The target is a type II toxin-antitoxin system RelE/ParE family toxin from Alphaproteobacteria.

Target sequence: MKRTVRLTQTARRDLLRLEDFLAEKSPEAANRAMNALSGALLSLGEHAERGRPAQEPGLRQINVPFGNSGYVIRYRIGPSAVVVTRVKHARER

Starting minibinder sequence: EDEDEDEDEDEDSESLVAFYLRLRRKVRKGLRKARRTGRRPSRYVRRLARLLPFFREFFEEALQ

In silico complex, binder last:
Amino acid sequence: MKRTVRLTQTARRDLLRLEDFLAEKSPEAANRAMNALSGALLSLGEHAERGRPAQEPGLRQINVPFGNSGYVIRYRIGPSAVVVTRVKHARER
Amino acid sequence: EDEDEDEDEDEDSESLVAFYLRLRRKVRKGLRKARRTGRRPSRYVRRLARLLPFFREFFEEALQ
Repeated sequence: MKRTVRLTQTARRDLLRLEDFLAEKSPEAANRAMNALSGALLSLGEHAERGRPAQEPGLRQINVPFGNSGYVIRYRIGPSAVVVTRVKHARER
Repeated sequence: EDEDEDEDEDEDSESLVAFYLRLRRKVRKGLRKARRTGRRPSRYVRRLARLLPFFREFFEEALQ
């Protein structure tokens, strides 16, 4: 494995909030969304440099498609780690 | 017990492995308490238990 994936406290809280919101509407949708998010998080260990630059300097992001919208994972690449700072519902462009 | 975590930016990051292990410990503790008291596990514990499978792969891959 190339880089360790780490989660900030904010990112951990984001994941819980997203799961809770989805589970209230549809437990099955929450399950599928969490599968997509966990797979994307895992991929950052090997493929973090594929993300696009975020608005903040030094941060990158990837989109995780889901249904008609999706999620954004925002992170920073370090020498040996990828630090995930936010997981958000995608905003419309 | 709910401390002022909102003031911590992203200083205390933890690996996916550590996160999984922490979640697992909280779930195990909550389930043991539920058995002892005869009550259902809390909603928080039940939510954490549903999350564990999604993060187990990180533990397995990071371990080896």

All structures and binding effects described here come from computation rather than measurement.

The first step makes two swaps in the binder, D12Q/E61F. D12, in the loop before the first helix, only grazes target L7, T8, Q9 and R12, while E61, on the second helix, rests against target L42. The pair leaves the binder's predicted hold on the target about as it was. Q12 grazes the same residues and F61 still meets L42. Elsewhere the binder gains packing against target L41 and L42 and loses it at T8, with no evident net benefit. The starting sequence remains the best design so far.

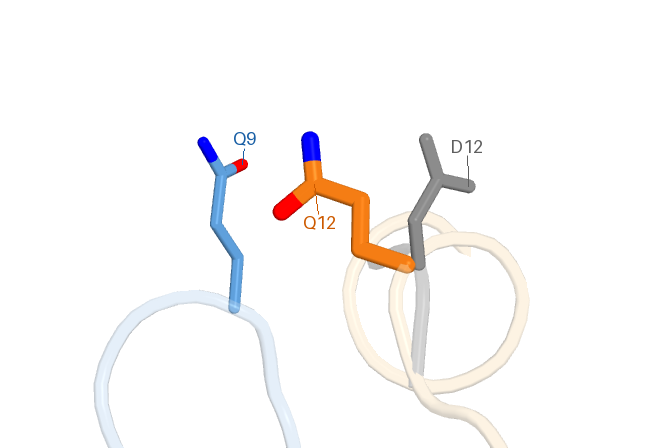
The binder's D12Q swap beside target Q9, with the old side chain in gray, the new one in orange and the target residue in blue. The close-ups each come from a single predicted structure, whose polar contacts are dashed; the text follows the consensus of the predictions, so the two can differ.

R50G/L51F alters the binder's second helix, where R50 brushes target E19, A23 and P27, and L51 lies against target L16, E19 and M34. As modeled, the pair appears to impair binding. No reliable bound arrangement emerges, and neither swap is kept. Glycine may destabilize the helix, or the phenyl ring may crowd a space suited to leucine, but their effects cannot be separated.

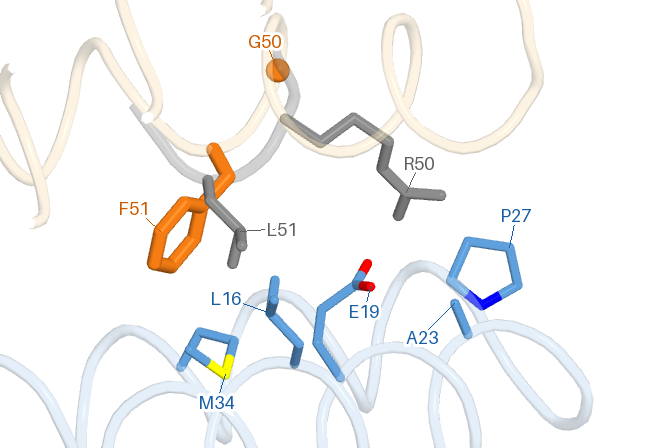
R50G/L51F laid onto the earlier design's pose, with target L16, E19, A23, P27 and M34.

E5I/R47P replaces two charged binder residues: E5, in the acidic leading loop, forms a salt bridge with target R13, and R47, on the second helix, forms one with target D20 while packing against it. With these swaps, the predicted association seems to deteriorate. I5 finds no lasting partner, P47 only skims target L16, and binder F55 loses target M34. The lost charge pairs and proline's tendency to disrupt a helix could each contribute. Both swaps are dropped.

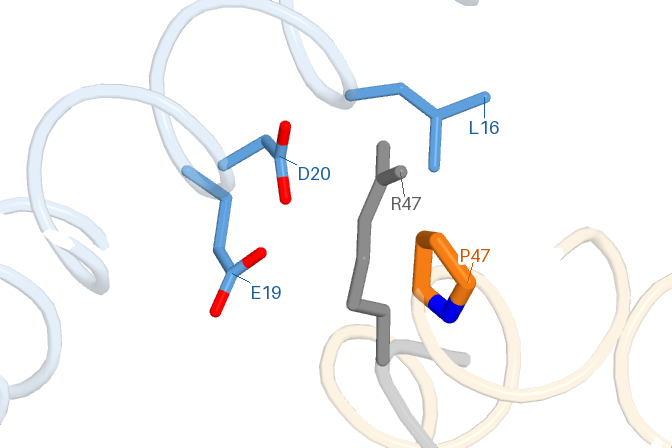
R47P on the binder, with target L16, E19 and D20.

The next swap is E14I, just before the binder's first helix. E14 shares a backbone-to-backbone hydrogen bond with target L7, and both packs and forms a salt bridge with target R12. The variant's predicted affinity comes out ahead of the starting design's. I14 retains the backbone bond and the packing, while binder F58 gains target L41 and binder L51 loses target M34. The salt bridge appears dispensable, perhaps because the hydrocarbon stem of arginine makes a good partner for a compact nonpolar side chain. The E14I variant becomes the best design so far.

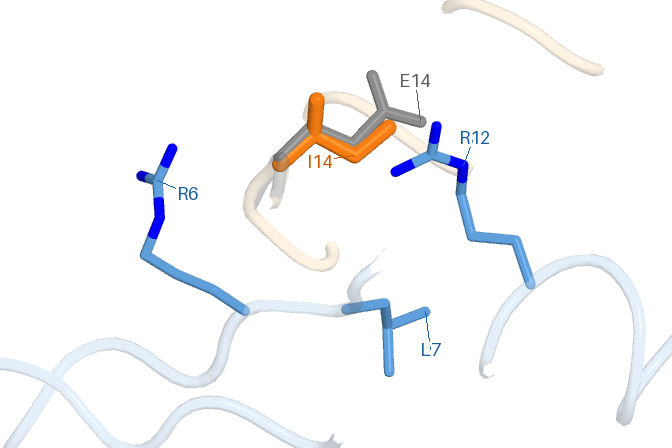
E14I on the binder, with target R6, L7 and R12.

F55M changes a second-helix residue whose ring sits against target M34 and S38. It leaves the modeled hold far looser than that of the best design so far. M55 makes no persistent contact with the target, although binder L51 regains M34. A flexible chain probably cannot stand in for the broad, rigid face of the ring, and F55 stays.

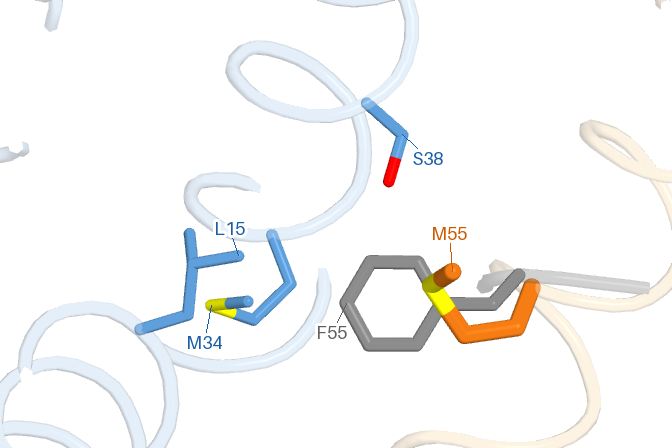
F55M on the binder, with target L15, M34 and S38.

The neighboring binder residue, F54, covers N31, M34 and N35 on a target helix. What is modeled here is F54L, and it appears to impair binding severely. The variant cannot be placed on the target with confidence, so there are no contacts to explain the loss. Keeping the position hydrophobic is apparently not enough, and the swap is discarded.

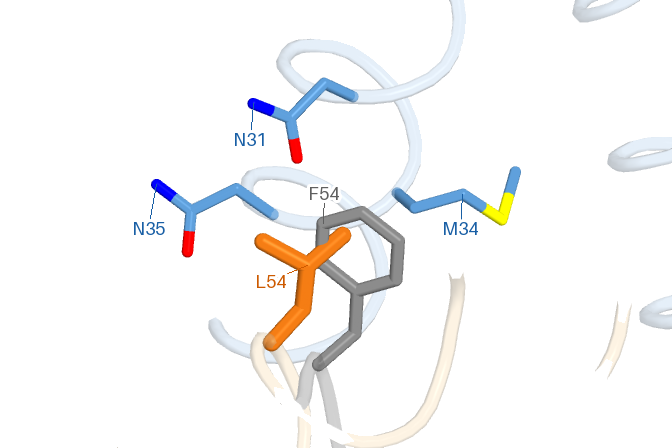
F54L on the binder, with target N31, M34 and N35.

R47T returns to the binder arginine that pairs with target D20. With this swap, the predicted association improves greatly. T47 hydrogen bonds to D20 and nestles against target L16. Other contacts appear too: binder Y44 meets target L16, binder R43 forms a salt bridge with target E24, and binder D12 makes a backbone hydrogen bond to target R12. Binder F55 and F58 give up target M34 and L41, respectively. Threonine offers both a hydroxyl and a methyl group, which plausibly suits adjoining polar and nonpolar patches better than long arginine or proline, which has no hydrogen bond donor. R47T is carried forward with E14I.

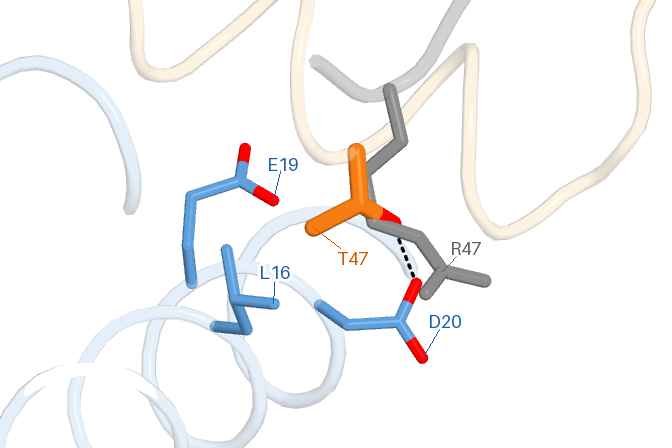
R47T on the binder, with target L16, E19 and D20.

F54E puts an acid in place of the binder ring that lies over target N31, M34 and N35. Set against the new best design so far, its computed affinity comes out far behind. Yet E54 keeps those partners and adds a backbone hydrogen bond to target S38, and other binder residues gain contacts with target N35 and L42. The contacts do not explain the result, though partly burying a charge without an opposite charge to meet it may be costly. The swap is not kept.

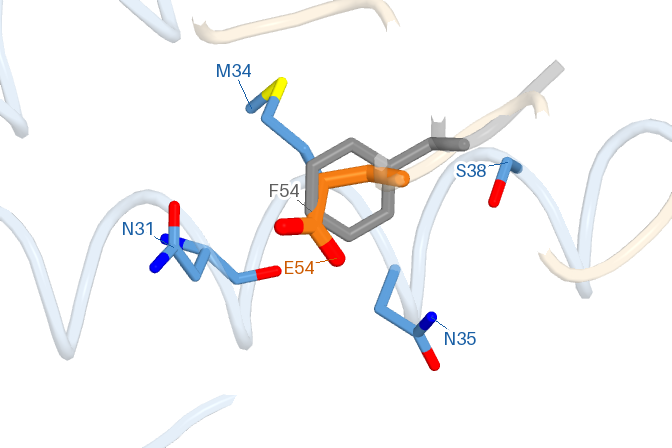
F54E on the binder, with target N31, M34, N35 and S38.

S15W enlarges a binder loop residue that lies in light contact with target T4, V5 and R6. The swap leaves the predicted hold much looser, with no dependable pose. Position 15 falls between binder I14 and L16, whose backbones bond to the target's strand, so a bulky indole may disturb that pairing. Serine is retained.

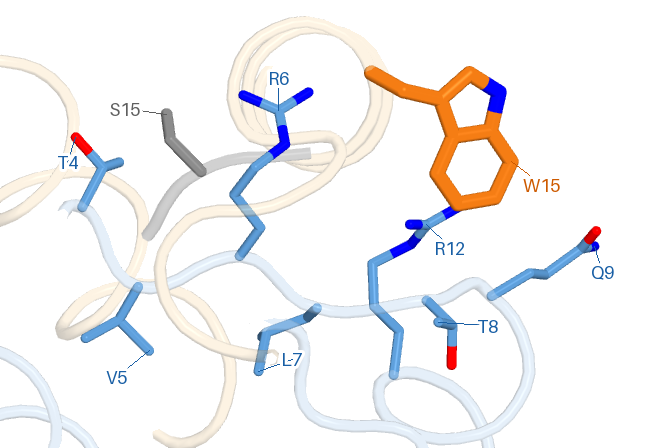
S15W laid onto the earlier design's pose, with target T4 through Q9 and R12.

The next step is D6L/F55Y. Binder D6, in the leading loop, has no regular partner, and F55 now leans on target L41. In the model, the pair appears to weaken binding sharply. L6 remains unengaged, Y55 merely brushes target L15 and S38, and binder Y44 loses target L16. Tyrosine's hydroxyl may fit poorly among the target's leucines, though a contribution from D6L cannot be excluded. Neither swap goes forward.

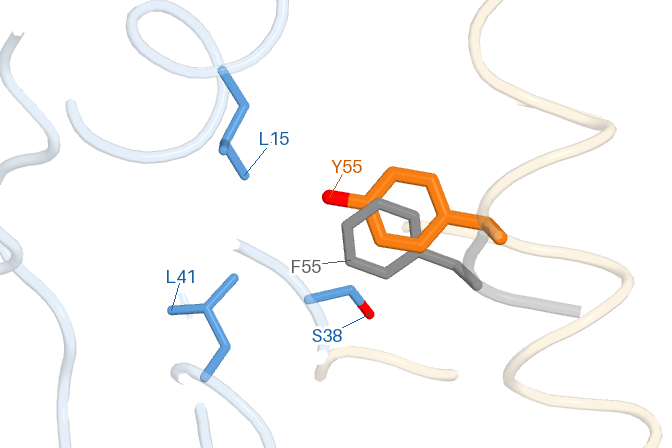
F55Y on the binder, with target L15, S38 and L41.

D6H/S13F combines another swap at the unengaged D6 with one at binder S13, a loop residue that makes backbone and side-chain hydrogen bonds to target R6 and sits against T8. With this pair, the predicted association deteriorates badly, and no trustworthy complex is found. Phenylalanine lacks serine's hydroxyl and needs much more room, which makes it the likelier cause, although it is not tested alone. Both swaps are set aside.

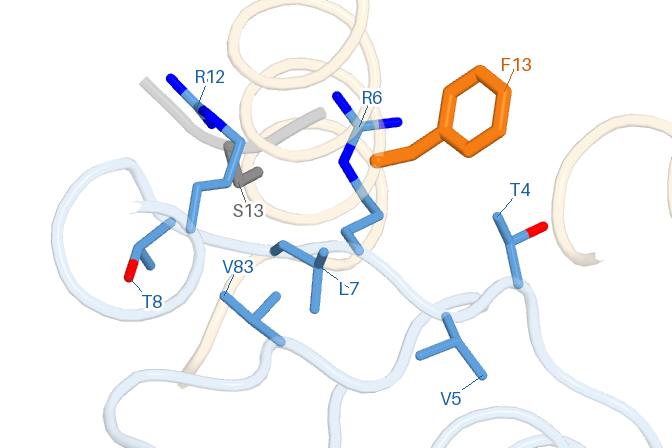
S13F laid onto the earlier design's pose, with target T4 through T8, R12 and V83.

In D10G/F58D, binder D10 is a loop residue without a stable target contact, and F58, on the second helix, presses against target L42. The variant's predicted affinity falls far behind that of the best design so far. The binder shifts on the target, D58 forms a salt bridge with target R12, and binder D12 loses its backbone bond to that arginine. Losing a hydrophobic anchor may allow the shift, and glycine may also loosen the loop. Despite the new salt bridge, the pair is dropped.

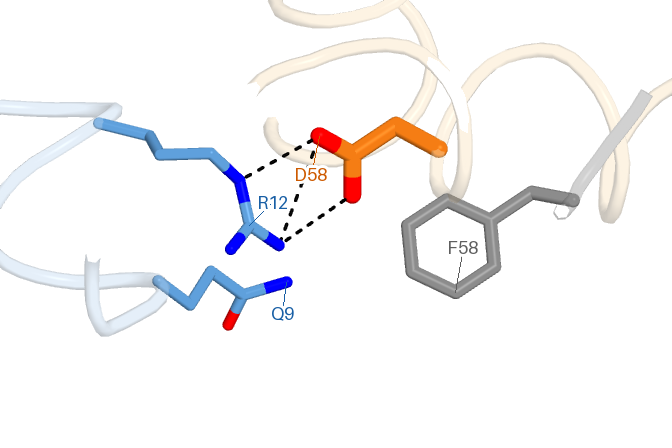
F58D with target Q9 and R12, the old binder laid onto the new pose.

D12Y changes the binder loop residue that makes the backbone hydrogen bond to target R12. It leaves the modeled hold looser. The bond disappears, and Y12 only skirts target L7, T8, Q9 and R12. A side chain can influence how the backbone lies, which may be why this swap matters. Glutamine was tolerated here alongside E61F, but that earlier design had no such bond to lose. D12 stays.

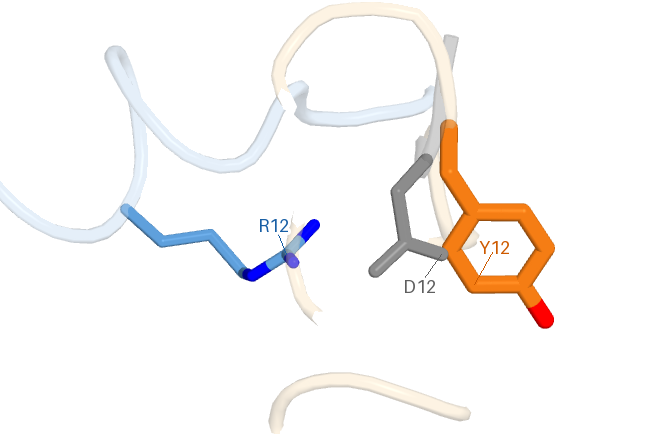
D12Y on the binder, with target R12.

F55V places a short, branched side chain where the binder's ring meets target L41. As modeled, it appears to impair binding heavily. V55 has no sustained contact with the target. Binder E61 picks up target L42, but binder D12 and Y44 lose target R12 and L16. Valine probably lacks the reach and is also less favorable in a helix. Together with the methionine and tyrosine variants, this suggests a need for phenylalanine's particular shape and nonpolar edge, and F55 is kept.

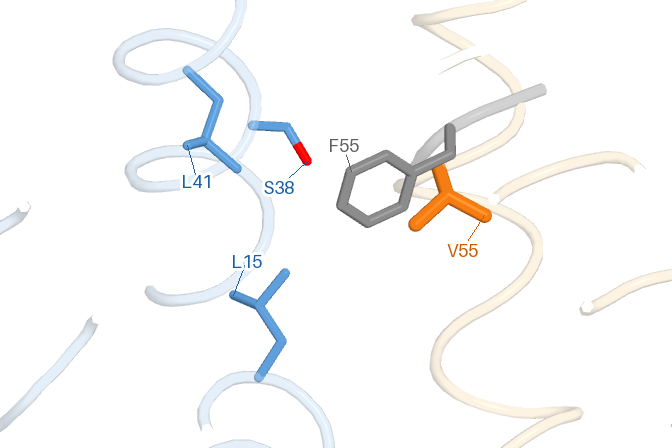
F55V on the binder, with target L15, S38 and L41.

I14W revisits the binder residue that bonds to the backbone of target L7 and lies along target R12. With tryptophan, the predicted association seems to deteriorate greatly. W14 preserves both contacts, while binder D12 loses its backbone bond to R12. That modest change hardly explains so large a drop, but the indole may fit the loop less well than isoleucine does. The design keeps I14.

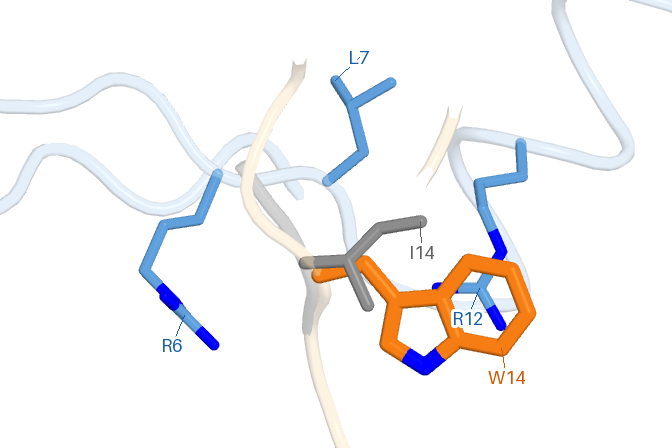
I14W on the binder, with target R6, L7 and R12.

F54A/F58I replaces two rings on the binder's second helix, F54 over target N31, M34 and N35, and F58 against target L42. The computed affinity comes out ahead of that of the best design so far. A54 still touches M34 and N35 and gains a backbone hydrogen bond to target S38, while I58 meets both S38 and L42. Binder L51 loses target E19. Smaller side chains one turn apart may let the helices settle together in a way that leucine or glutamate at 54, with F58 still present, does not. Neither swap can be credited alone, and the S38 bond is no sufficient explanation, since F54E also makes it. Both are carried forward.

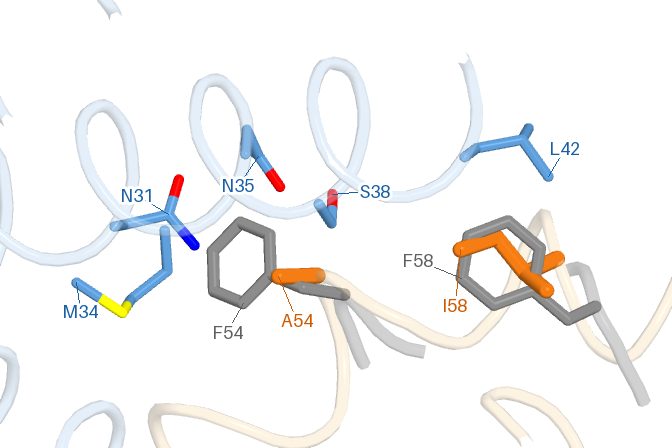
F54A/F58I on the binder, with target N31, M34, N35, S38 and L42.

R50E reverses a charge on the second helix. In the current design, binder R50 lies against target E19 and A23 and forms salt bridges with E19 and D20. The swap leaves the predicted hold far looser. E50 makes only glancing contact with target P27 and N31, and binder Y44 loses target L16, although binder L51 regains E19. Repulsion from the acidic pair, in place of attraction, is the likely reason, and R50 is retained.

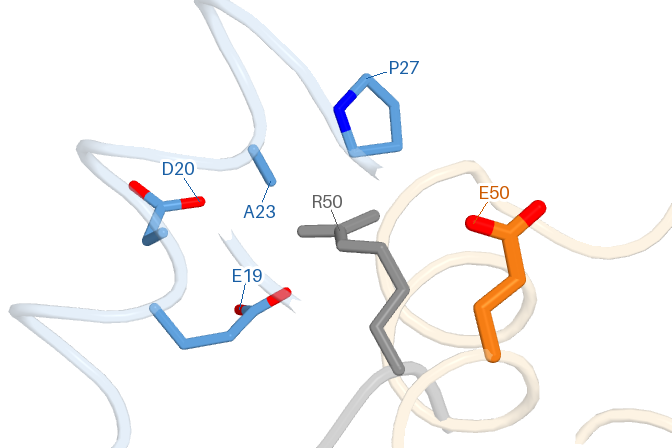
R50E on the binder, with target E19, D20, A23 and P27.

The best design overall carries E14I/R47T/F54A/F58I. Its interface is modeled with confidence, and it is predicted to bind far better than the starting design.

Final sequence: EDEDEDEDEDEDSISLVAFYLRLRRKVRKGLRKARRTGRRPSRYVRTLARLLPAFREIFEEALQ

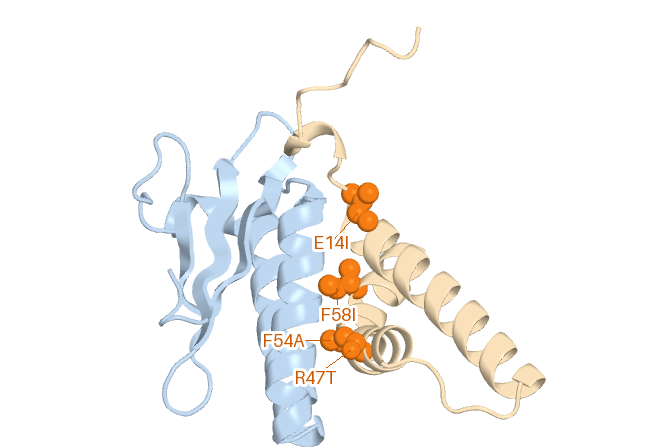
The whole final complex, with the target in pale blue, the binder in pale orange and the side chains that differ from the start as orange spheres.

The predictions favor a binder that pairs with the target's strand and lays a helix against its helices. At the strand, binder I14 and L16 bond to the backbone of target L7 and V5, binder S13 bonds to target R6, and binder F19 covers target L7, R12 and L15. This stretch does best with small serines at binder positions 13 and 15 and a compact hydrophobic residue at 14. Every variant with an aromatic residue at binder positions 12 through 15 is predicted to bind less well.

Around the target's acidic E19 and D20, the predictions favor a positive side chain at binder position 50 and a short hydrogen bond donor, threonine, at 47, with binder Y44, L48 and L51 gathered on target L16. Along the target helix from M34 to L42, they favor phenylalanine at binder position 55, flanked by alanine at 54 and isoleucine at 58 as a pair. They argue against replacing F55 or putting an acid at 50 or 54 and, less certainly because the swaps came in pairs, against an acid at 58 or proline and glycine within the second helix.